Substitutions in a nanobody designed against ribosomal protein uS17

The starting design was a 114-residue nanobody modelled against the strands of small ribosomal subunit protein uS17 from the Patescibacteria group. All structures and binding outcomes here came from prediction, and none was measured. Residues are numbered sequentially along each chain, without an antibody numbering scheme.

Target: MTTTNSSKRTDVRRSLIGTVTSNAMAKTIVVRVERMVQHPKYGKTYMVSKKYKAHDAEGKARLGDVVEIQETRPLSADKRWRYIKTITENK

Starting nanobody: QVQLQESGGGLVQAGGSLRLSCAASGSILSLAYMGWYRQAPGKQREFVAISIGLKPYYAGSVKGRFTISRDNAKNTVYLQMNSLEPEDTAVYYCNVYDQGLKYWGQGTQVTVSA

Here is the predicted structure of the unmutated complex.
């Protein structure tokens, strides 16, 4: 019980931060995740976004909340993320 | 690999102000989410403010007193703390997300005396 594997890699599951744009579906939220992209030619930065479906088993996330979601094994064809926590309630 | 360096903490009397800074450096691809958390002794780390791009969000307890801002050219986020109260005493941590990974600074102590 005291032996450990010192070469073990860390967990590769990723976390994303985004804003809830839909919670109309049962146990499912849609989260808009933004990132900043620098234009390679002109050097200006701009925001792009992508929507992710995440499982919210307890229905805790509300529309407009800033939430954390984390990679999980696929729960459905389009649902590979899980709600972890609300960072701040908007409003 | 992102490194975070916080500064600007200290001792201040109630009603006073402080400005915290957090500079991010290293192999950075995107810093859309930069923010601040705090942890008082014996308590859990709690959310203070986050800047998503230039859009700010605040915990209810600091709204109206604290202002988050950022300088994207310097990959730096700031927290202007006004009307400080003893309950704001905590270690303040910078937090960023880059490519799905969370990064934390070492923390800076803010102490508000009555």
């Amino acid at each position: 019980m005291t032996t450990t594997n010192s070469s073990k890699r860390t967990d590769v599951r990723r976390s994303l931060i985004g804003t809830v744009t839909s919670n109309a579906m049962a146990k499912t939220i849609v989260v808009r995740v933004e990132r900043m992209v620098q234009h390679p030619k002109y050097g200006k930065t701009y925001m792009v976004s992508k929507k992710y479906k995440a499982h919210d088993a307890e229905g805790k996330a509300r529309l407009g909340d800033v939430v954390e979601i984390q990679e999980t094994r696929p729960l459905s064809a389009d649902k590979r993320w899980r709600y972890i926590k609300t960072i701040t309630e908007n409003k | 690999q992102v490194q975070l360096q916080e500064s600007g903490g200290g001792l201040v009397q109630a009603g006073g102000s402080l400005r915290l800074s957090c500079a991010a450096s290293g192999s950075i691809l995107s810093l859309a989410y930069m923010g601040w958390y705090r942890q008082a002794p014996g308590k859990q780390r709690e959310f203070v403010a986050i800047s998503i791009g230039l859009k700010p969000y605040y915990a209810g307890s600091v709204k109206g007193r604290f202002t988050i801002s950022r300088d994207n050219a310097k990959n730096t986020v700031y927290l202007q703390m006004n009307s400080l109260e003893p309950e704001d005493t905590a270690v303040y941590y910078c937090n960023v997300y880059d490519q799905g990974l969370k990064y934390w600074g070492q923390g800076t102590q803010v102490t508000v005396s009555a």

In CDR1, Ser30 hydrogen-bonded to the backbone of target Met36, Ala32 lay against target Arg35, and Tyr33 covered target Ile17 and Glu34. CDR2 residues Ile52 and Tyr57 met target Val66, while framework Phe47 rested on target Ile87 and Thr88 and framework Asn72 on target Met36. From CDR3, Tyr97, Gly100 and Lys102 engaged the area around target Ser15 and Glu68. Each round made substitutions in the incumbent, the best nanobody so far, and was compared with it.

Round 1 changed Tyr33 to His, Ile50 to Phe and Tyr97 to Phe. Tyr33 had hydrogen-bonded to the backbone of target Ile17 and Glu34, Ile50 had grazed Ile17, and Tyr97 had packed on target Ser15 and Ile17 and hydrogen-bonded to Glu68. Predicted affinity was lower, and no reliable pose emerged. Phe lacks the hydroxyl that served Glu68, a plausible cost, though the substitutions could not be separated.

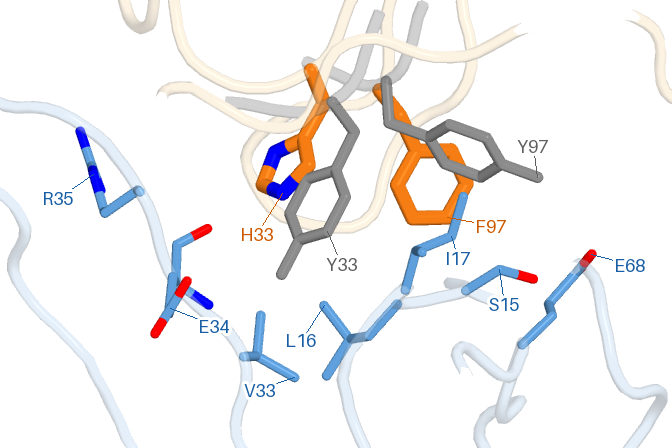
Tyr33 to His and Tyr97 to Phe near target Ile17, Glu34 and Glu68, with old side chains gray, new ones orange and target residues blue. Dashes in these pictures mark polar contacts in a single prediction; the text counts only contacts that most of the models share.

Round 2 took Leu31 to Tyr, Tyr57 to Asn and Tyr97 to Glu. Leu31 had brushed target Met36, Tyr57 had covered target Val66 and Thr88, and Tyr97 had bonded to target Glu68. By the model, this variant was far less likely to bind, and it could not be placed with confidence. Two interface rings were gone, and Glu97 may have been repelled by Glu68.

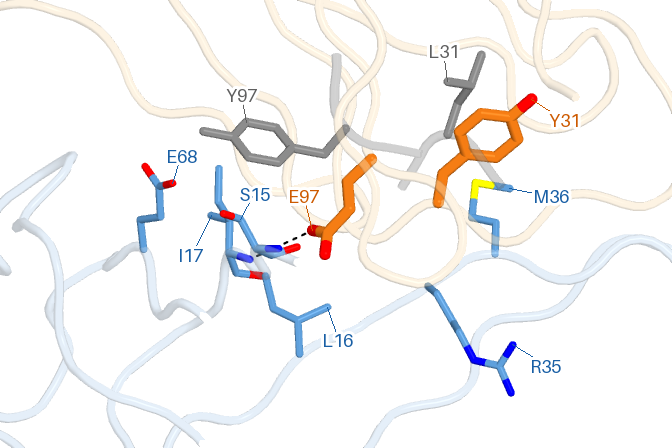
Tyr97 to Glu and Leu31 to Tyr, with target Ser15, Ile17, Met36 and Glu68.

In round 3, Leu31 went to Val, Tyr33 to Leu and Tyr58 to Ala. Leu31 and Tyr58 had only skimmed target Met36 and Thr88, respectively, whereas Tyr33 had bonded to the target backbone. The combination was computed to be unfavorable. Val31 and Ala58 stayed marginal, and Leu33 packed on target Ile17 without any hydrogen bond, so losing the polar group there may have mattered.

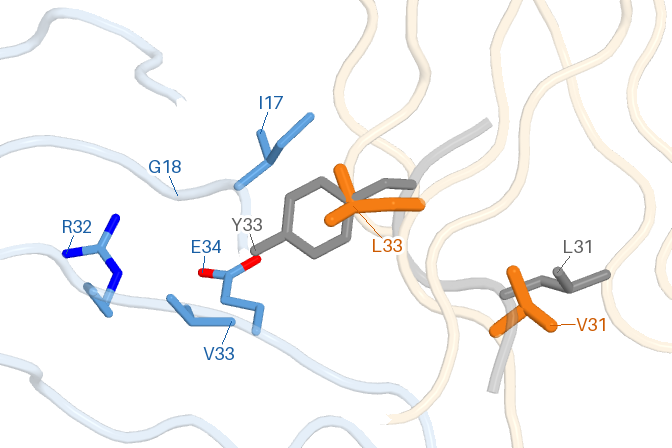
Tyr33 to Leu and Leu31 to Val, with target Ile17, Val33 and Glu34.

Round 4 paired Leu31 to Gly, at the fringe of target Met36, with Gly100 to Tyr, where the backbone had hydrogen-bonded to that of target Ser15. Predicted affinity was lower. Tyr100 kept that bond and added packing on target Arg14, Leu16 and Trp81, but the pose shifted and binder Ser30 lost its bond to Met36. The new contacts apparently did not make up for the disturbance.

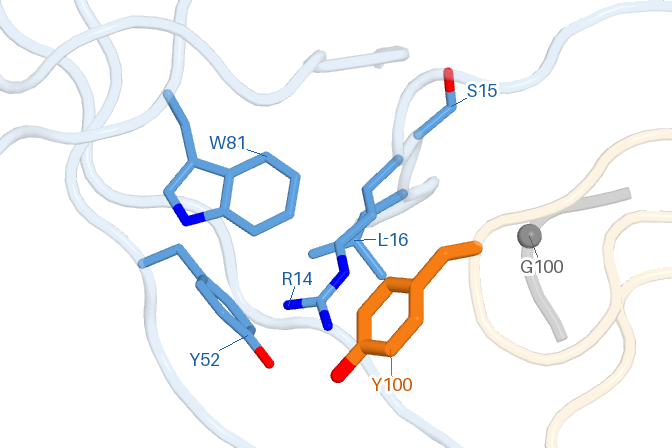
Gly100 to Tyr beside target Arg14, Ser15, Leu16 and Trp81.

Round 5 combined Gly53 to Phe, Leu54 to Ala and Lys102 to Asn. Gly53 had lightly touched target Met47, Leu54 had no steady partner, and Lys102 had formed a salt bridge with target Glu68. The set was computed to be strongly unfavorable, with no dependable pose. Either the lost charge or a bulky ring replacing glycine could have been responsible.

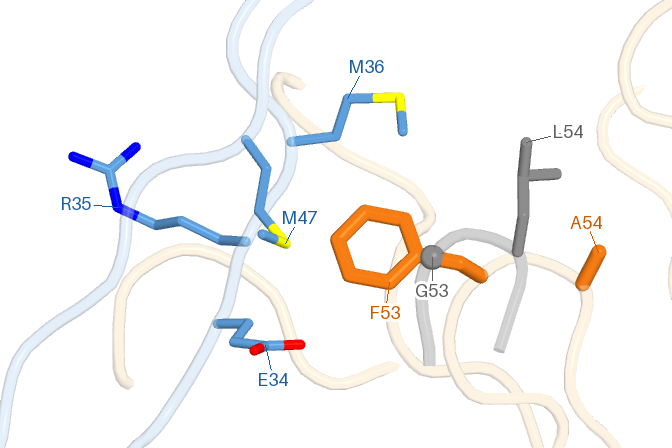
Gly53 to Phe and Leu54 to Ala near target Glu34, Met36 and Met47.

Round 6 made Gly53 to Phe, Tyr58 to Ile and Gly100 to Ser. The first two positions had been at the margins of target Met47 and Thr88, and Gly100 had paired with the backbone of target Ser15. Predicted affinity was much lower, and the model found no convincing placement. Glycine allows backbone shapes that other residues resist, so replacing two may have strained the loops.

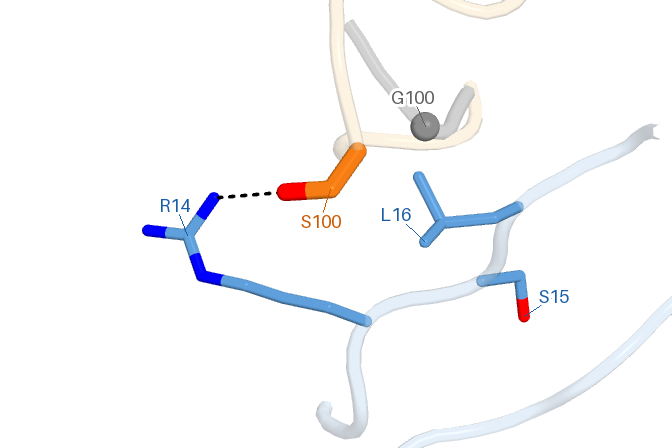
Gly100 to Ser beside target Arg14, Ser15 and Leu16.

Round 7 tested Lys102 to His alone, at the salt bridge with target Glu68. The nanobody became far less likely to bind, by the model, and had no trustworthy pose. Histidine is shorter and mostly uncharged at neutral pH, suggesting that the reach and charge of lysine were important here.

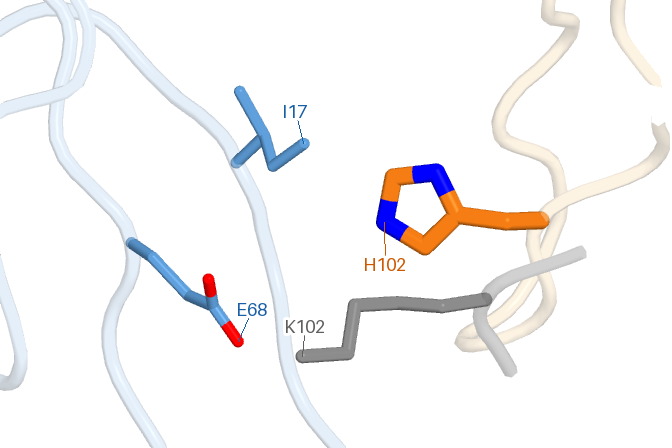
Lys102 to His, with target Ile17 and Glu68.

Round 8 changed only Tyr33 to Asn. The tyrosine had packed on target Ile17 and Glu34 and hydrogen-bonded to the backbone of both. Predicted affinity was higher, and this variant became the incumbent. Asn33 kept the Ile17 packing and the Glu34 bond, while binder Ile52, Leu54 and Arg70 gained contact with target Ile17, Met47 and Met36, respectively. A small polar side chain may have let its neighbors settle closer while still satisfying the strand's backbone.

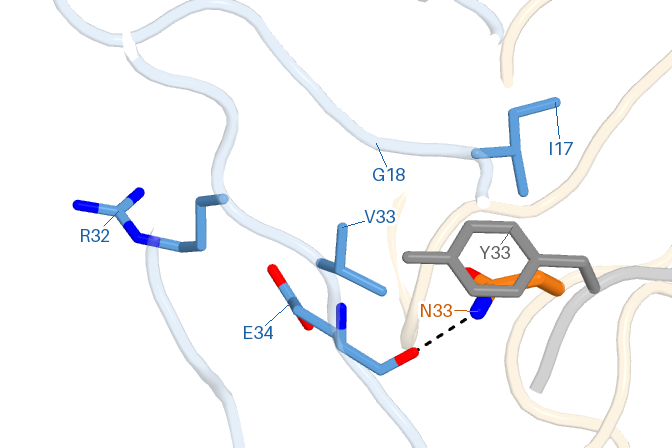
Tyr33 to Asn against target Ile17, Val33 and Glu34.

In round 9 the substitution was Tyr57 to Ile, where the ring had lain across target Val66 and Thr88. It was computed to be unfavorable. Ile57 scarcely reached either residue, and target Met36 gained contact with binder Leu54 but lost it with Ser30 and Asn72. Isoleucine was probably too short to span this patch.

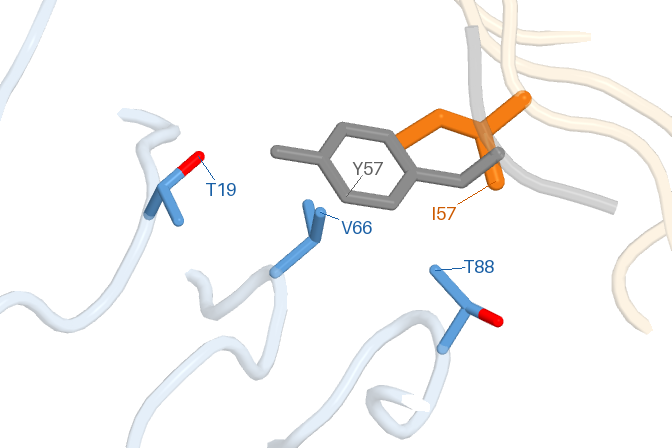
Tyr57 to Ile near target Thr19, Val66 and Thr88.

Round 10 brought together Ile50 to Met, Leu54 to Ile and Tyr97 to Asn. Ile50 had grazed target Ile17 and Ile87, Leu54 had rested on target Met47, and Tyr97 had covered target Ser15, Leu16, Ile17 and Glu68, bonding to the last. The model made this variant less likely to bind. The pose moved, rearranging the CDR1 contacts. Met50 packed on Ile17, Ile54 met target Met36, and Asn97 held only a bond to the Ser15 backbone. Losing the broad tyrosine footprint was a likely contributor.

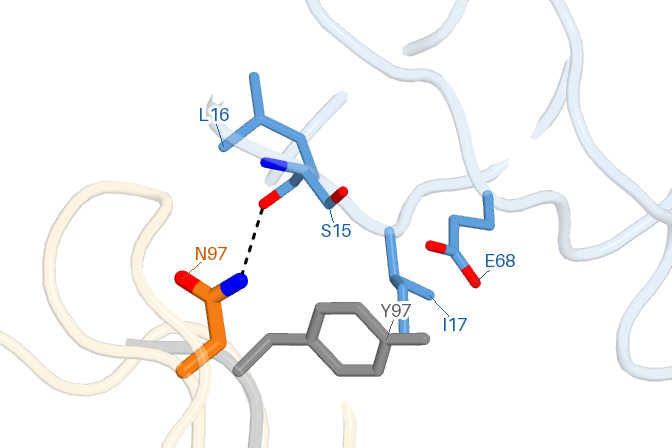
Tyr97 to Asn, with target Ser15, Leu16, Ile17 and Glu68.

Round 11 introduced Leu29 to Ser, Leu54 to Glu and Tyr57 to Arg. Leu29 had brushed target Met36, Leu54 had packed on target Met47, and Tyr57 on target Val66 and Thr88. Predicted affinity was higher, and all three were carried forward. Ser29 remained peripheral and Glu54 had no steady contact. Arg57 kept the old packing and hydrogen-bonded to the backbone of target Gly64, as suits a long chain with a polar tip. Binder Tyr37 reached target Ile87, and the backbone of binder Gly53 replaced Asn33 in bonding to target Glu34. This round alone could not assign the credit.

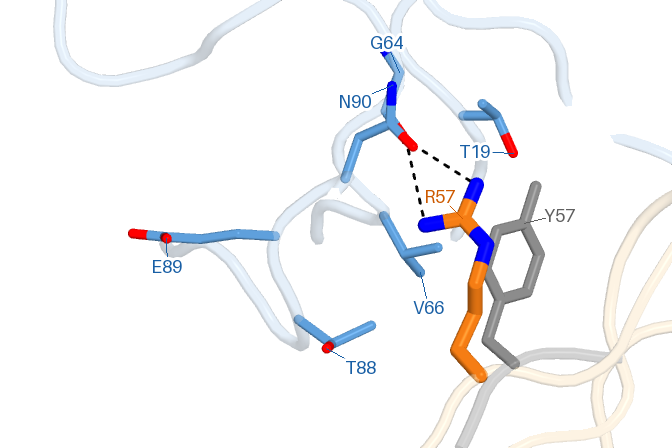
Tyr57 to Arg among target Gly64, Val66 and Thr88.

Round 12 tried Leu31 to Ile, a position in only glancing contact with target Met36. Predicted affinity was essentially unchanged, and the incumbent stayed. Ile31 was just as marginal, as might be expected of a similar side chain at the rim. Binder Ser30 and Tyr37 lost contact with target Arg35 and Ile87 at no evident cost.

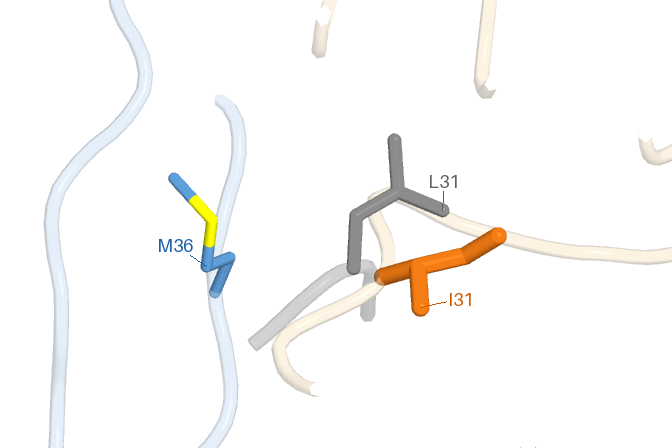
Leu31 to Ile beside target Met36.

Round 13 changed Leu31 to Phe, Tyr97 to Glu and Tyr103 to Phe. Leu31 had skimmed target Met36, Tyr97 had spanned target Ser15 to Ile17 and bonded to Glu68, and Tyr103 had no steady partner. The result was computed to be highly unfavorable, and the pose was uncertain. As in round 2, an acid facing Glu68 was a suspect, but both rounds also put a ring at binder position 31.

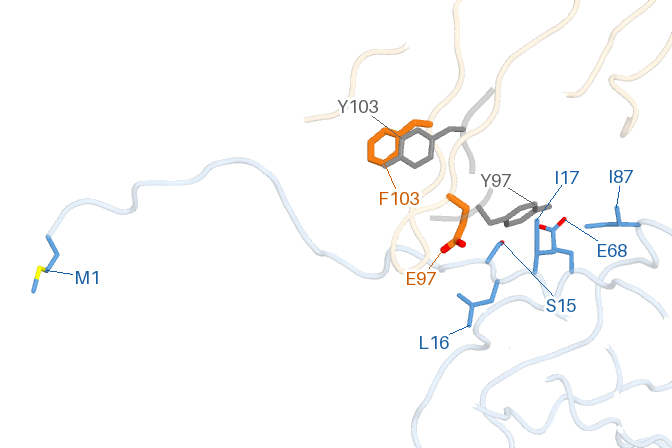
Tyr97 to Glu and Tyr103 to Phe, with target Ser15, Ile17, Glu68 and Ile87.

In round 14, Ile52 went to Val and Tyr97 to Ile. Ile52 had packed on target Ile17 and Val66, and Tyr97 had joined its packing around target Ser15 with the Glu68 bond. Binding was less likely, by the model. Val52 merely grazed target Glu34, while Ile97 kept Ser15 and Ile17 but lost target Leu16 and Glu68. Both smaller side chains covered less, and either could explain the decline.

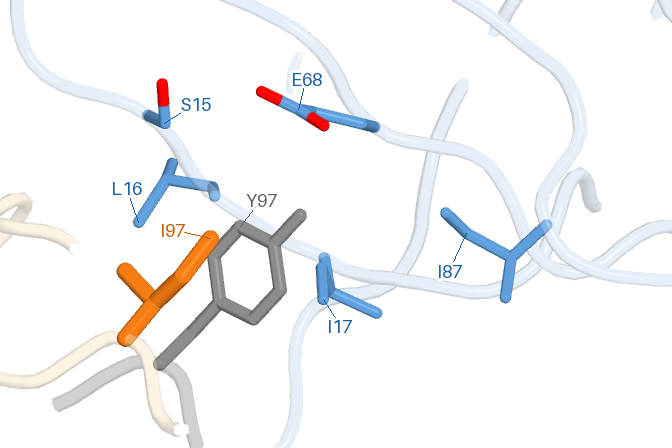
Tyr97 to Ile near target Ser15, Leu16, Ile17 and Glu68.

Round 15 was Leu31 to Glu alone, again at the edge of target Met36. Predicted affinity was much lower. Glu31 formed a salt bridge with target Arg35, but the pose shifted, binder Ser30 and Ala32 came off Arg35, and Tyr37 left target Ile87. An exposed ion pair often contributes little, and this one seems to have come at the expense of the existing fit.

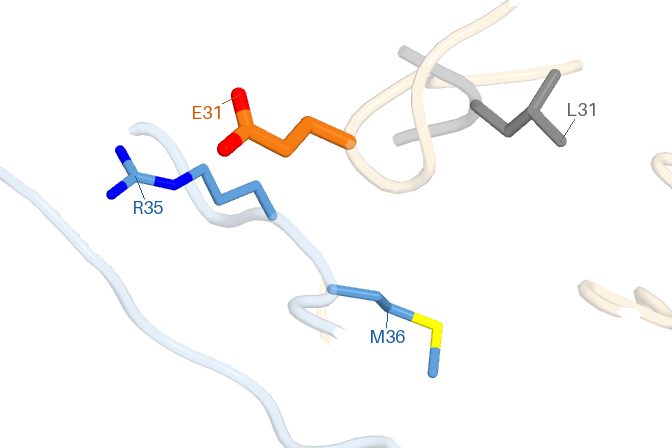
Leu31 to Glu with target Arg35 and Met36, the old binder laid onto the new pose.

Round 16 made Ile28 to Tyr and Ser30 to Phe. Ile28 had no lasting target contact, and Ser30 had lain against target Arg35. The pair was computed to be favorable and was kept in the new incumbent. Tyr28 also lacked a steady partner, whereas Phe30 packed on target Met36 and Thr45. An aromatic ring suits a methionine surface, making Phe30 the likelier contributor, although it was not tested separately.

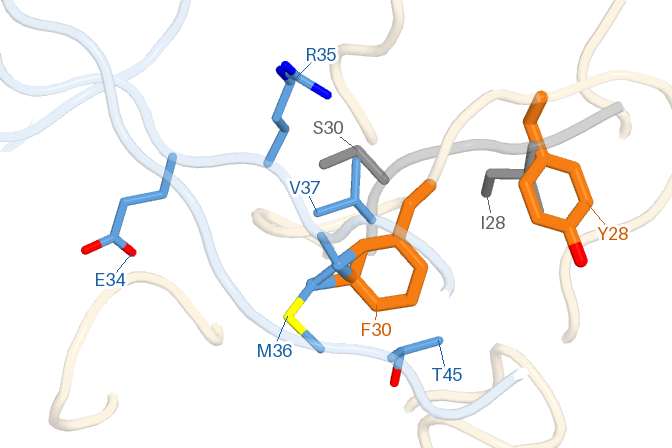
Ser30 to Phe and Ile28 to Tyr near target Arg35, Met36 and Thr45.

Round 17 tested Gly100 to Ser by itself, at the backbone hydrogen bond to target Ser15. By the model, the variant was far less likely to bind. Ser100 retained the bond and even touched target Arg14, so the contacts did not explain the drop. The loop may need a conformation that glycine adopts most easily, which would also fit rounds 4 and 6.

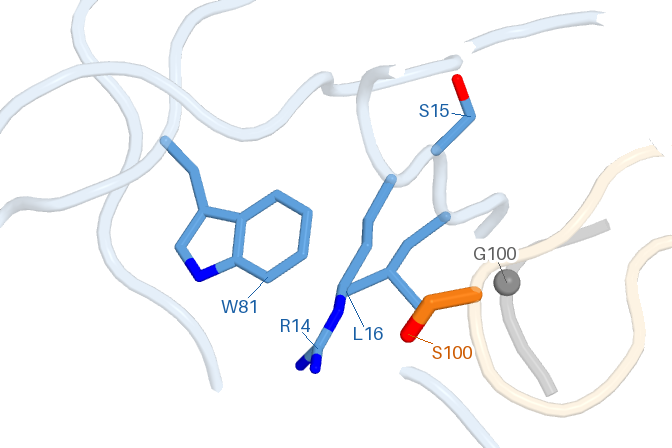
Gly100 to Ser, with target Arg14, Ser15, Leu16 and Trp81.

Round 18 returned Arg57 to Tyr. The arginine had packed on target Val66 and Thr88 and bonded to the backbone of target Gly64. Predicted affinity was lower. Tyr57 kept the packing without the bond, and the hydrogen bond to target Glu34 passed from binder Gly53 back to Asn33. This isolated a benefit of arginine, probably arising from its reach to Gly64.

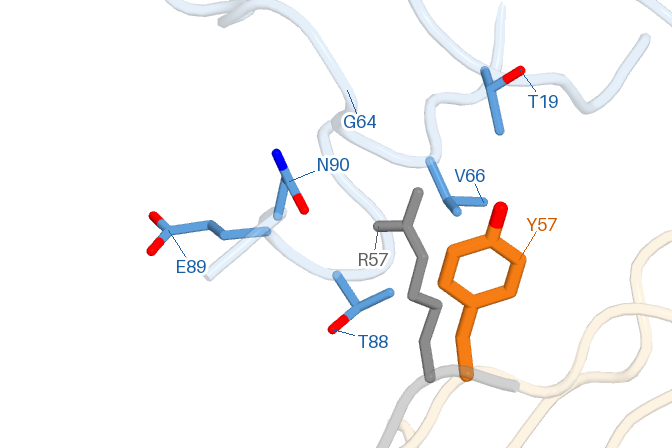
Arg57 to Tyr near target Gly64, Val66 and Thr88.

The best design overall was the incumbent from round 16, carrying Ile28 to Tyr, Leu29 to Ser, Ser30 to Phe, Tyr33 to Asn, Leu54 to Glu and Tyr57 to Arg. Its predicted affinity was far higher than that of the start, and its interface was modelled with confidence.

Final nanobody: QVQLQESGGGLVQAGGSLRLSCAASGSYSFLANMGWYRQAPGKQREFVAISIGEKPRYAGSVKGRFTISRDNAKNTVYLQMNSLEPEDTAVYYCNVYDQGLKYWGQGTQVTVSA

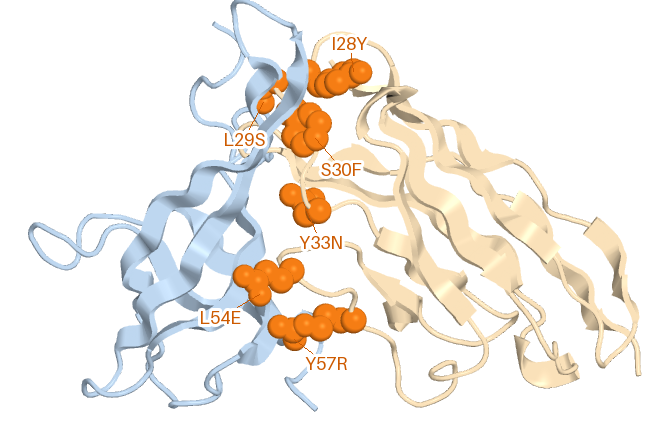
The final complex, with the target pale blue, the binder pale orange and side chains that differ from the start as orange spheres.

Against this target, the predictions favored broad packing across the strands, supported by hydrogen bonds to exposed backbone. In CDR3, that meant glycine at 100 to pair with target Ser15, a long cation at 102 for target Glu68, and tyrosine at 97 to cover target Ser15 to Ile17 and bond to Glu68, although Tyr97 was only ever replaced alongside other residues. Target Ile17 was best met by a small polar Asn33, with hydrophobic Ile52 beside it. Position 57 preferred arginine, long enough to cross target Val66 and Thr88 and bond to Gly64. Phe30 covered target Met36 and Thr45, Ala32 met target Arg35 and Met47, the Gly53 backbone bonded to target Glu34, and framework Tyr37 and Phe47 rested on target Ile87.

The predictions argued against giving position 100 a side chain, removing the charge at 102, shortening 57 or putting an acid at 31. Less directly, they disfavored an acid at 97 and a bulky residue at 53. Extra contacts did not help in the variants where the pose shifted to make them.